# Substitutions in a minibinder against HypA

The target is the hydrogenase maturation factor HypA from Haliscomenobacter.

Target sequence: MSTYFCPTTLWNFFYKNQIYKAVHELSIVLSVVDAAAQVAHENQAERIDAIELEIGALSGVELDALEFAWSEGIKRSILAQAEKKFTLIPGKAECSDCGLSFPVTTLYDPCPICNSYFVQVTEGRELKIKSITLEAV

Starting binder sequence: MKRLPDGLDLAAEIEEDERTRTLRVTFIFTDRDGNQATLVYTLSLRTGRYRLESYELAGGGRIASPAMRDRITYYADIFAEVILAVARQ

Computed backbone of the complex, before any changes:
Amino acid sequence: MSTYFCPTTLWNFFYKNQIYKAVHELSIVLSVVDAAAQVAHENQAERIDAIELEIGALSGVELDALEFAWSEGIKRSILAQAEKKFTLIPGKAECSDCGLSFPVTTLYDPCPICNSYFVQVTEGRELKIKSITLEAV
Amino acid sequence: MKRLPDGLDLAAEIEEDERTRTLRVTFIFTDRDGNQATLVYTLSLRTGRYRLESYELAGGGRIASPAMRDRITYYADIFAEVILAVARQ
């Protein structure tokens, strides 16, 4: 007995996921563009040379999707010629029961030492502009 | 739902017509008061071009202003371009 999957159906499913991921991250990109344009306007600069973002590993941002959304989303903006740097901030949590501080990759990991679920995420949720470098001239 | 500048939230619905190799994308922009602008685009996977087919408002206030129409169209055009780029890979 053989089961066939239509290649077009599987391809459409993968495309939809890629599209929705890019759309999700594009809203972040557009917000960054708007903020950067405001900074440039306030400083009477016509060009931005560089921008750095801090992105938490637990922020919900998919970095590959953000990279793609960035490349397309900045083309018509003040960031079109800017160098970009994405700095990933790893997840970190602290156990309320034993006080251990430990790395985390999800929001729901228990303490690796005492298995407590009373764990507080202390780092890794960042999503912000760290710096904007305006034109040198 | 995606949070945008100007107090707007965006939802997008994408329908593919495989026979014509087009996508119909419906963008729904909602402000904080629940007023909406709904834009329908046709994206051609064959040509890489897109076209705004309709622009409909539900409610009033700032979302109905000419300035906000310009901002919404700017966002929607960029979203359409990104969607096309992904779909044509």

Every structure and outcome here is a computed view of the interface, and none is a laboratory measurement.

## The second and third strands

The first mutant carries E16T and is predicted to bind about as tightly as the starting design. The binder's Glu16, on the second strand, donates or accepts a hydrogen bond with the target's Asn12, whereas the shorter threonine only grazes the target's Lys16. That bond appears dispensable, and the starting design remains the incumbent, the best design so far and the parent of the next mutant.

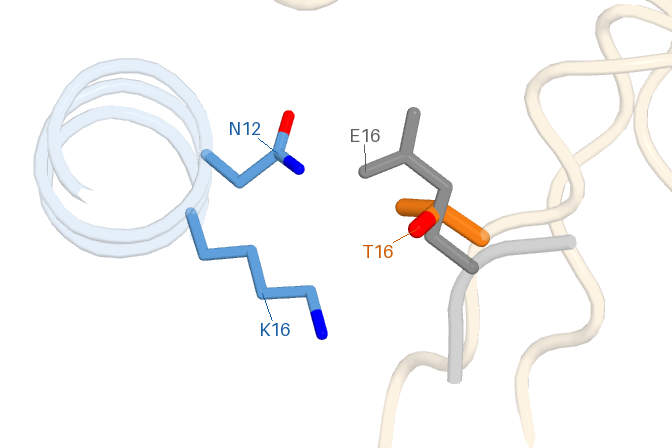
E16T beside the target's Asn12 and Lys16, with the old side chain in gray, the new one in orange and target residues in blue. The close-ups each come from a single predicted structure, whose polar contacts are dashed; the description keeps to bonds found in a majority of the models.

The pair I14L and V25I represents no predicted change from the incumbent. The binder's Ile14 rests against the target's Ile19 and Tyr20, and leucine retains only Ile19. Position 25, on the third strand, has no lasting contact with either side chain in place. Both substitutions conserve hydrophobic character, and neither is kept.

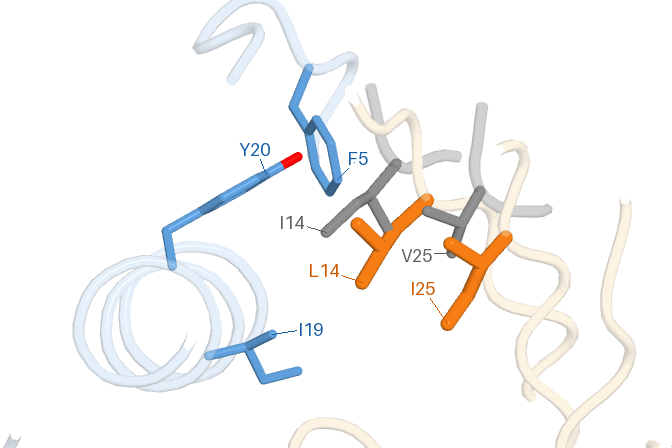
I14L and V25I, with the target's Phe5, Ile19 and Tyr20.

## The binder's helix and a loop

With A85S and V86D together, predicted affinity decreases. In the incumbent's helix, Ala85 meets the target's Phe68 and Glu72, and Val86 sits among the target's Gln18, Ile19 and Phe68. The mutant cannot be placed reliably on the target and is set aside. Burying a carboxylate in largely nonpolar surroundings is a plausible cost, although its effect cannot be separated from that of the serine.

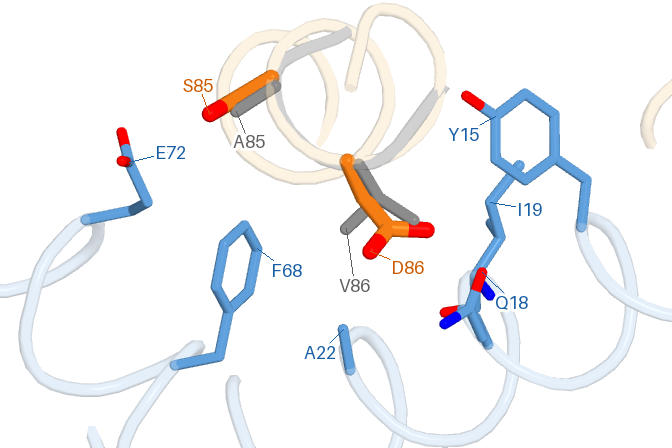
A85S and V86D laid onto the incumbent's pose, near the target's Gln18, Ile19, Phe68 and Glu72.

With I14L alone, modelled affinity stays where it was. Here leucine reaches both Ile19 and Tyr20 of the target, as isoleucine does, suggesting that this hydrophobic patch accepts either branching pattern. The incumbent keeps Ile14.

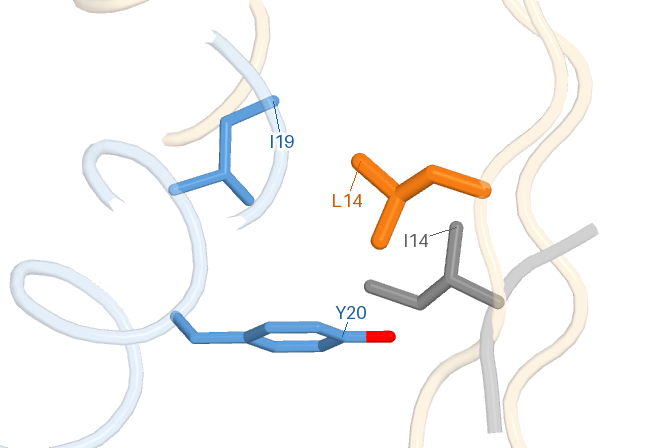
I14L beside the target's Ile19 and Tyr20.

The next mutant combines I83Y and A87H, and is predicted to be a looser binder than the incumbent. The binder's Ile83 lies against the target's Ile19 and Val23, while its Ala87 just brushes the target's Tyr15 and Ile19. Two added rings may crowd this surface, but the mutant's position is too uncertain to show it, and neither substitution can be blamed alone. Both are dropped.

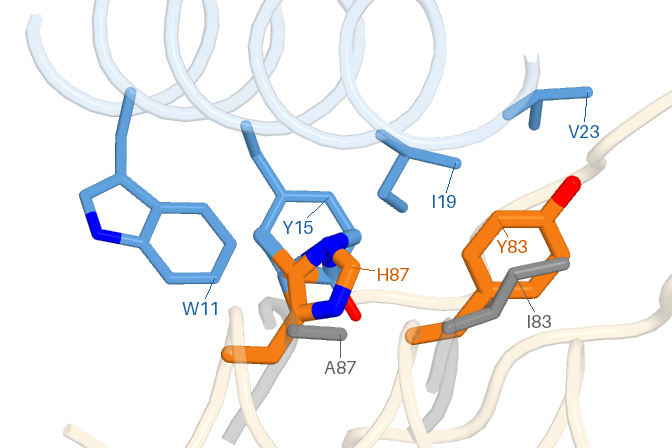
I83Y and A87H, with the target's Trp11, Tyr15, Ile19 and Val23.

A85K registers as a predicted improvement on the incumbent. Alanine touches the target's Phe68 and Glu72; lysine gives up Phe68 but lies along Glu72 and forms a salt bridge with it. The new charge pair presumably outweighs both the nearby positive charge of the target's Lys75 and a lost contact between the binder's Ile78 and the target's Leu30. This mutant becomes the incumbent.

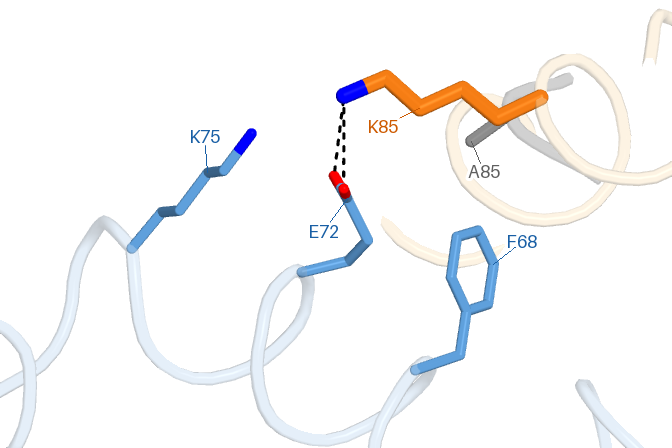
A85K among the target's Phe68, Glu72 and Lys75.

In the case of V86W, affinity is expected to decrease. Tryptophan preserves valine's contacts with the target's Gln18 and Phe68 but exchanges Ile19 for Ala22. The site seems to favor a compact hydrophobic group over a bulky indole, and the binder retains Val86.

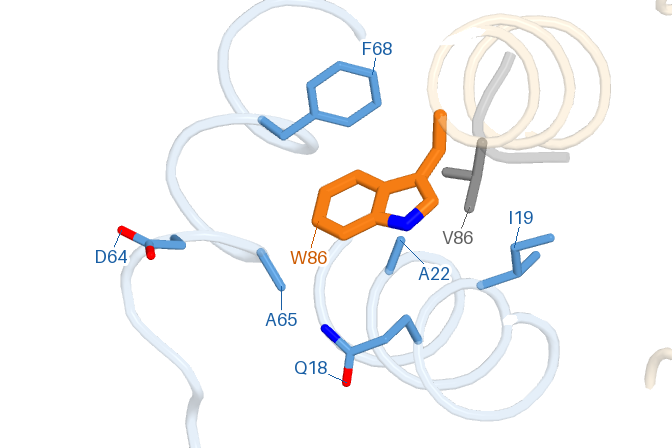
V86W, with target residues including Gln18, Ile19, Ala22 and Phe68.

With I78V, computed affinity falls. Both side chains contact the target's Leu26, so no change of partner explains the result. Valine has one carbon fewer and may simply cover the leucine less fully. The binder keeps Ile78.

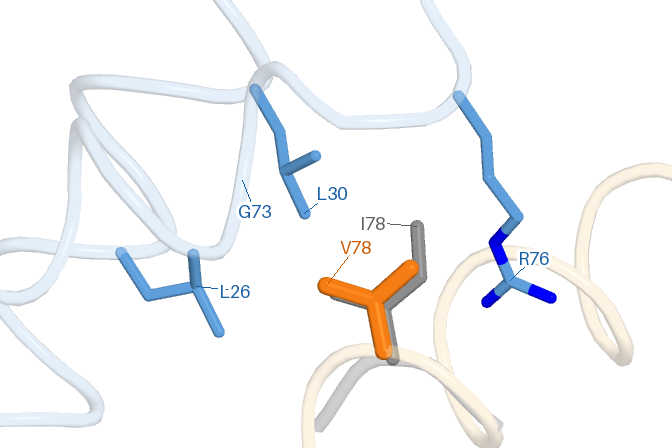
I78V near the target's Leu26, Leu30, Gly73 and Arg76.

Y75T and A87K are evaluated together, and the resulting binder is predicted to be far looser than the incumbent. Beforehand, the binder's Tyr75 covers the target's Leu30, and its Ala87 lies at the fringe of the target's Tyr15 and Ile19; afterward, no dependable binding arrangement emerges. Lost aromatic packing, a long charged chain beside nonpolar residues, or both could be responsible. Neither substitution is retained.

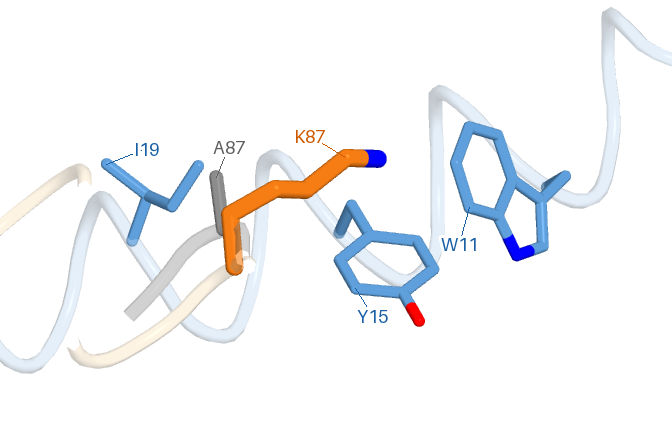
A87K beside the target's Trp11, Tyr15 and Ile19.

The pair E18K and E81A marks a predicted regression from the incumbent. The binder's loop residue Glu18 contacts the target's Thr8 and Asn12 in the starting design, but it has no stable partner in the incumbent, and lysine finds none. In the helix, alanine removes the salt bridge from Glu81 to the target's Arg76, while the binder's Lys85 gains contact with the target's Phe68. Losing the bridge, or making the binder more positive, may contribute, but the two substitutions are confounded. Both are discarded.

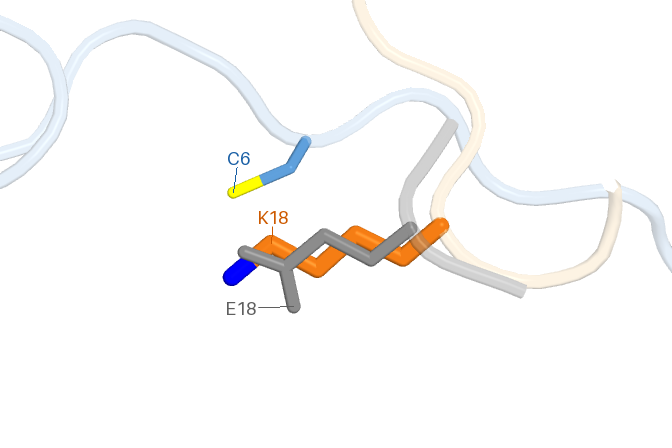
E18K near the target's Cys6, with the earlier binder laid onto the mutant's pose.

Following Y74R, affinity is expected to decrease. The binder's helical Tyr74 makes only glancing contact with the target's Arg76. Arginine finds no steady partner, and the bridge from the binder's Glu81 to that same target residue disappears. Charge repulsion could play a part, as could loss of the ring itself. The tyrosine stays.

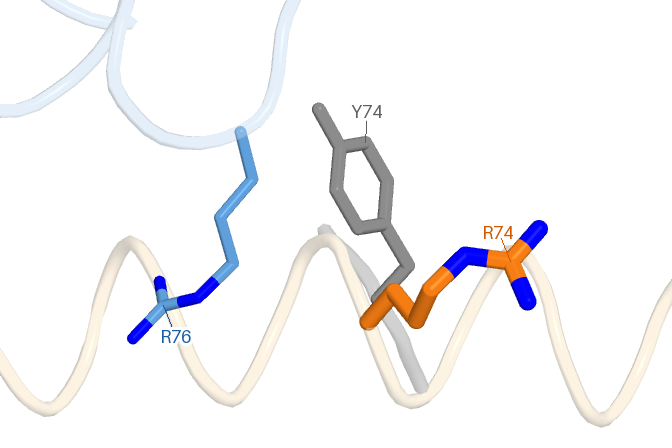
Y74R beside the target's Arg76.

With V82I, predicted affinity falls. The binder's Val82 fits against the target's Leu26 and Glu72, and isoleucine keeps both while adding Phe68. The binder's Ala87 also gains contact with the target's Tyr15. These additions do not explain the decline, though the extra carbon may strain an already close fit. Valine is retained.

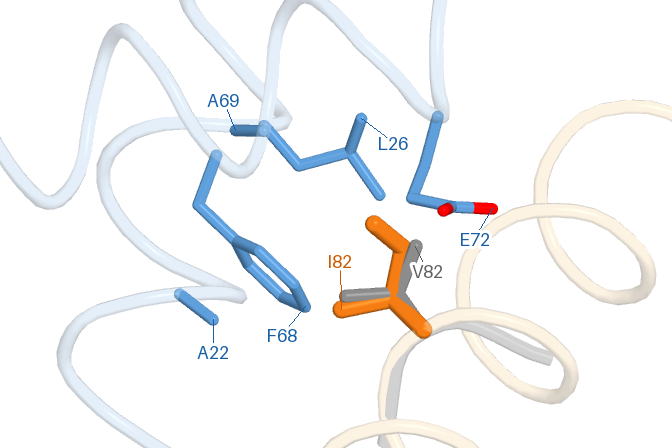
V82I, with target residues including Leu26, Phe68 and Glu72.

## The loop and the first strand

E18R yields a binder predicted to be about as tight as the incumbent. Arginine reaches the target's Thr8, where glutamate has no persistent contact. A touch from a potentially mobile loop seems to be worth little, and the substitution is not carried forward.

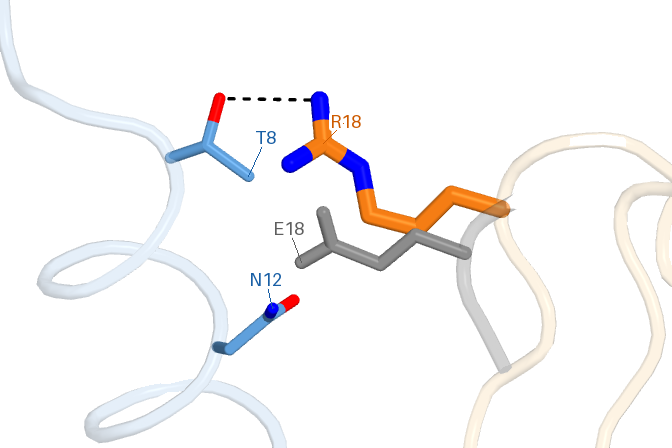
E18R near the target's Thr8 and Asn12.

K2A represents a computed improvement on the incumbent. The binder's Lys2, on the first strand, leans on the target's His24 and Ser27, whereas alanine only skims its Val23 and Ser27. One inference is that confining a flexible, charged chain without a salt bridge costs more than its packing returns. The new incumbent carries K2A and A85K.

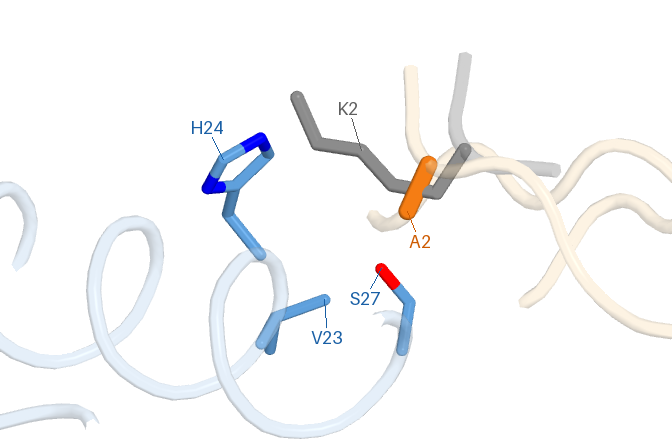
K2A beside the target's Val23, His24 and Ser27.

## The helical face and the neighboring sheet

In the event of F79Y, affinity is expected to stay about level. The binder's Phe79 spans the target's Val23, Leu26, Ser27 and Leu30. Tyrosine keeps the hydrophobic partners and hydrogen-bonds to the serine's backbone, a gain that may only repay the cost of removing water from its hydroxyl. The incumbent is unchanged.

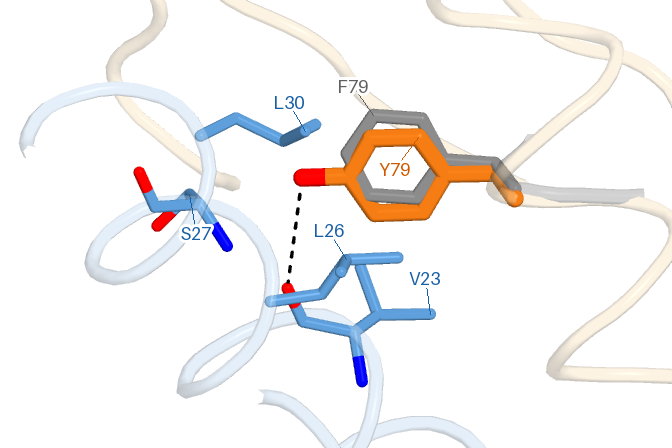
F79Y among the target's Val23, Leu26, Ser27 and Leu30.

With A87W, modelled affinity falls steeply. In this incumbent, Ala87 nestles against the target's Tyr15 and makes a backbone hydrogen bond to it. Tryptophan loses both interactions and meets the target's Ile19 instead. A small residue probably permits the close approach, which also fits the paired mutants containing histidine or lysine here. Alanine remains.

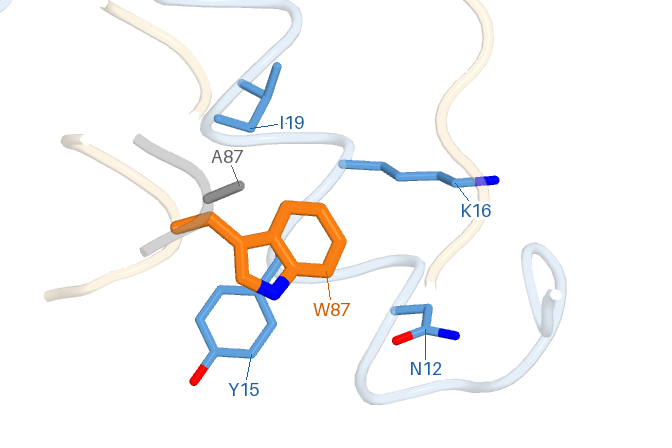
A87W, with the target's Asn12, Tyr15, Lys16 and Ile19.

Y74L gives a binder predicted to be looser than the incumbent. Leucine, like tyrosine, scarcely reaches the target's Arg76, so the contacts offer no explanation. Since charged and aliphatic replacements both fare worse, the tyrosine may support the binder's own structure. It is kept.

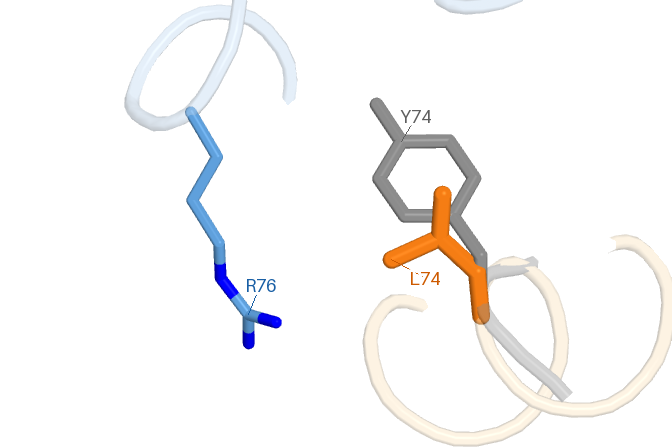
Y74L beside the target's Arg76.

Y75W amounts to no predicted change from the incumbent. The binder's Tyr75 touches the target's Leu30 only lightly in this design, and tryptophan settles against it more fully. Either aromatic ring appears adequate, and tyrosine is carried forward.

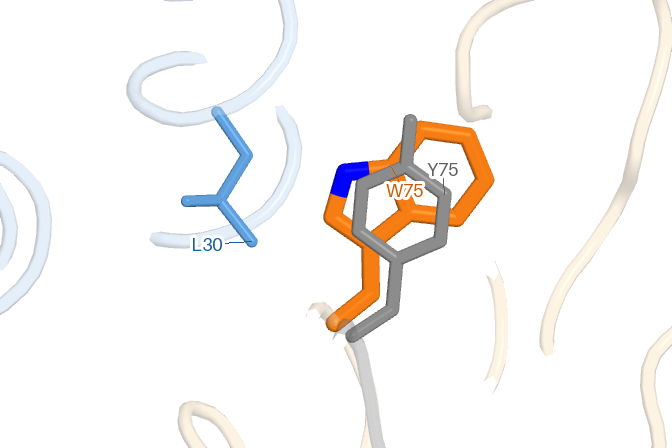
Y75W beside the target's Leu30.

When A12I and E81D are made together, affinity is expected to increase. On the second strand, Ile12 preserves alanine's backbone hydrogen bond to the target's Tyr20 and adds packing against the target's Val23. In the helix, Asp81 loses glutamate's salt bridge to the target's Arg76 and lies near the like charge of the target's Glu72. The added hydrophobic contact is chemically attractive, but neither substitution is tested alone, so the gain belongs to the pair. Both are adopted.

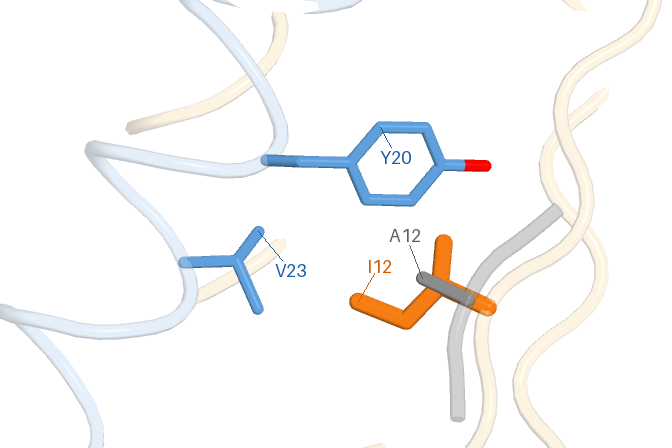
A12I beside the target's Tyr20 and Val23.

## The interface as a whole

The best design carries K2A, A12I, E81D and A85K. Its interface is modelled with confidence, and it is predicted to bind far better than the starting design.

Its sequence: MARLPDGLDLAIEIEEDERTRTLRVTFIFTDRDGNQATLVYTLSLRTGRYRLESYELAGGGRIASPAMRDRITYYADIFADVILKVARQ

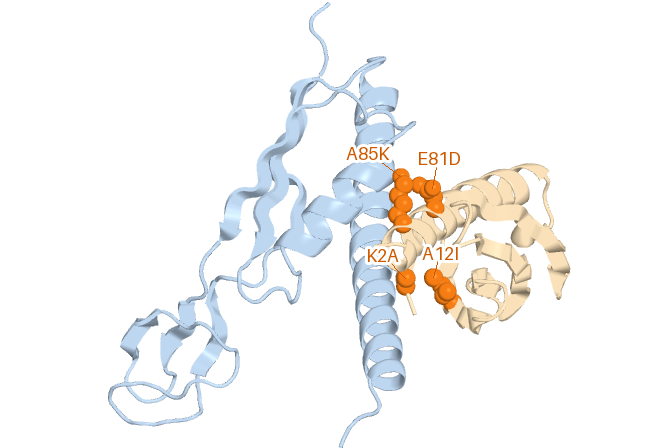
The whole complex, with the target in pale blue, the binder in pale orange and side chains that differ from the start as orange spheres.

The predictions favor a closely fitted hydrophobic face over the target's Ile19, Val23, Leu26, Leu30 and Phe68. The binder's helix supplies most of it through aromatic residues at 75 and 79, isoleucines at 78 and 83, and valines at 82 and 86. Its sheet adds Ile12, supported only in combination with Asp81, and either isoleucine or leucine at 14. Around this face, the predictions favor a binder with lysine at 85 opposite the target's Glu72, alanine at 2 and 87, and tyrosine at 74. The binder's Leu4, Pro5 and Arg71 also contact the target, the last through a salt bridge to its Asp34, but their importance is untested.

The changes to avoid in the binder are added bulk at 82, 86 or 87 and a shorter chain at 78. On the weaker evidence of paired substitutions, the predictions also disfavor an acid at 86, tyrosine at 83 and threonine at 75. Across the series, suitable side-chain size and charge are a better guide to predicted affinity than additional contact alone.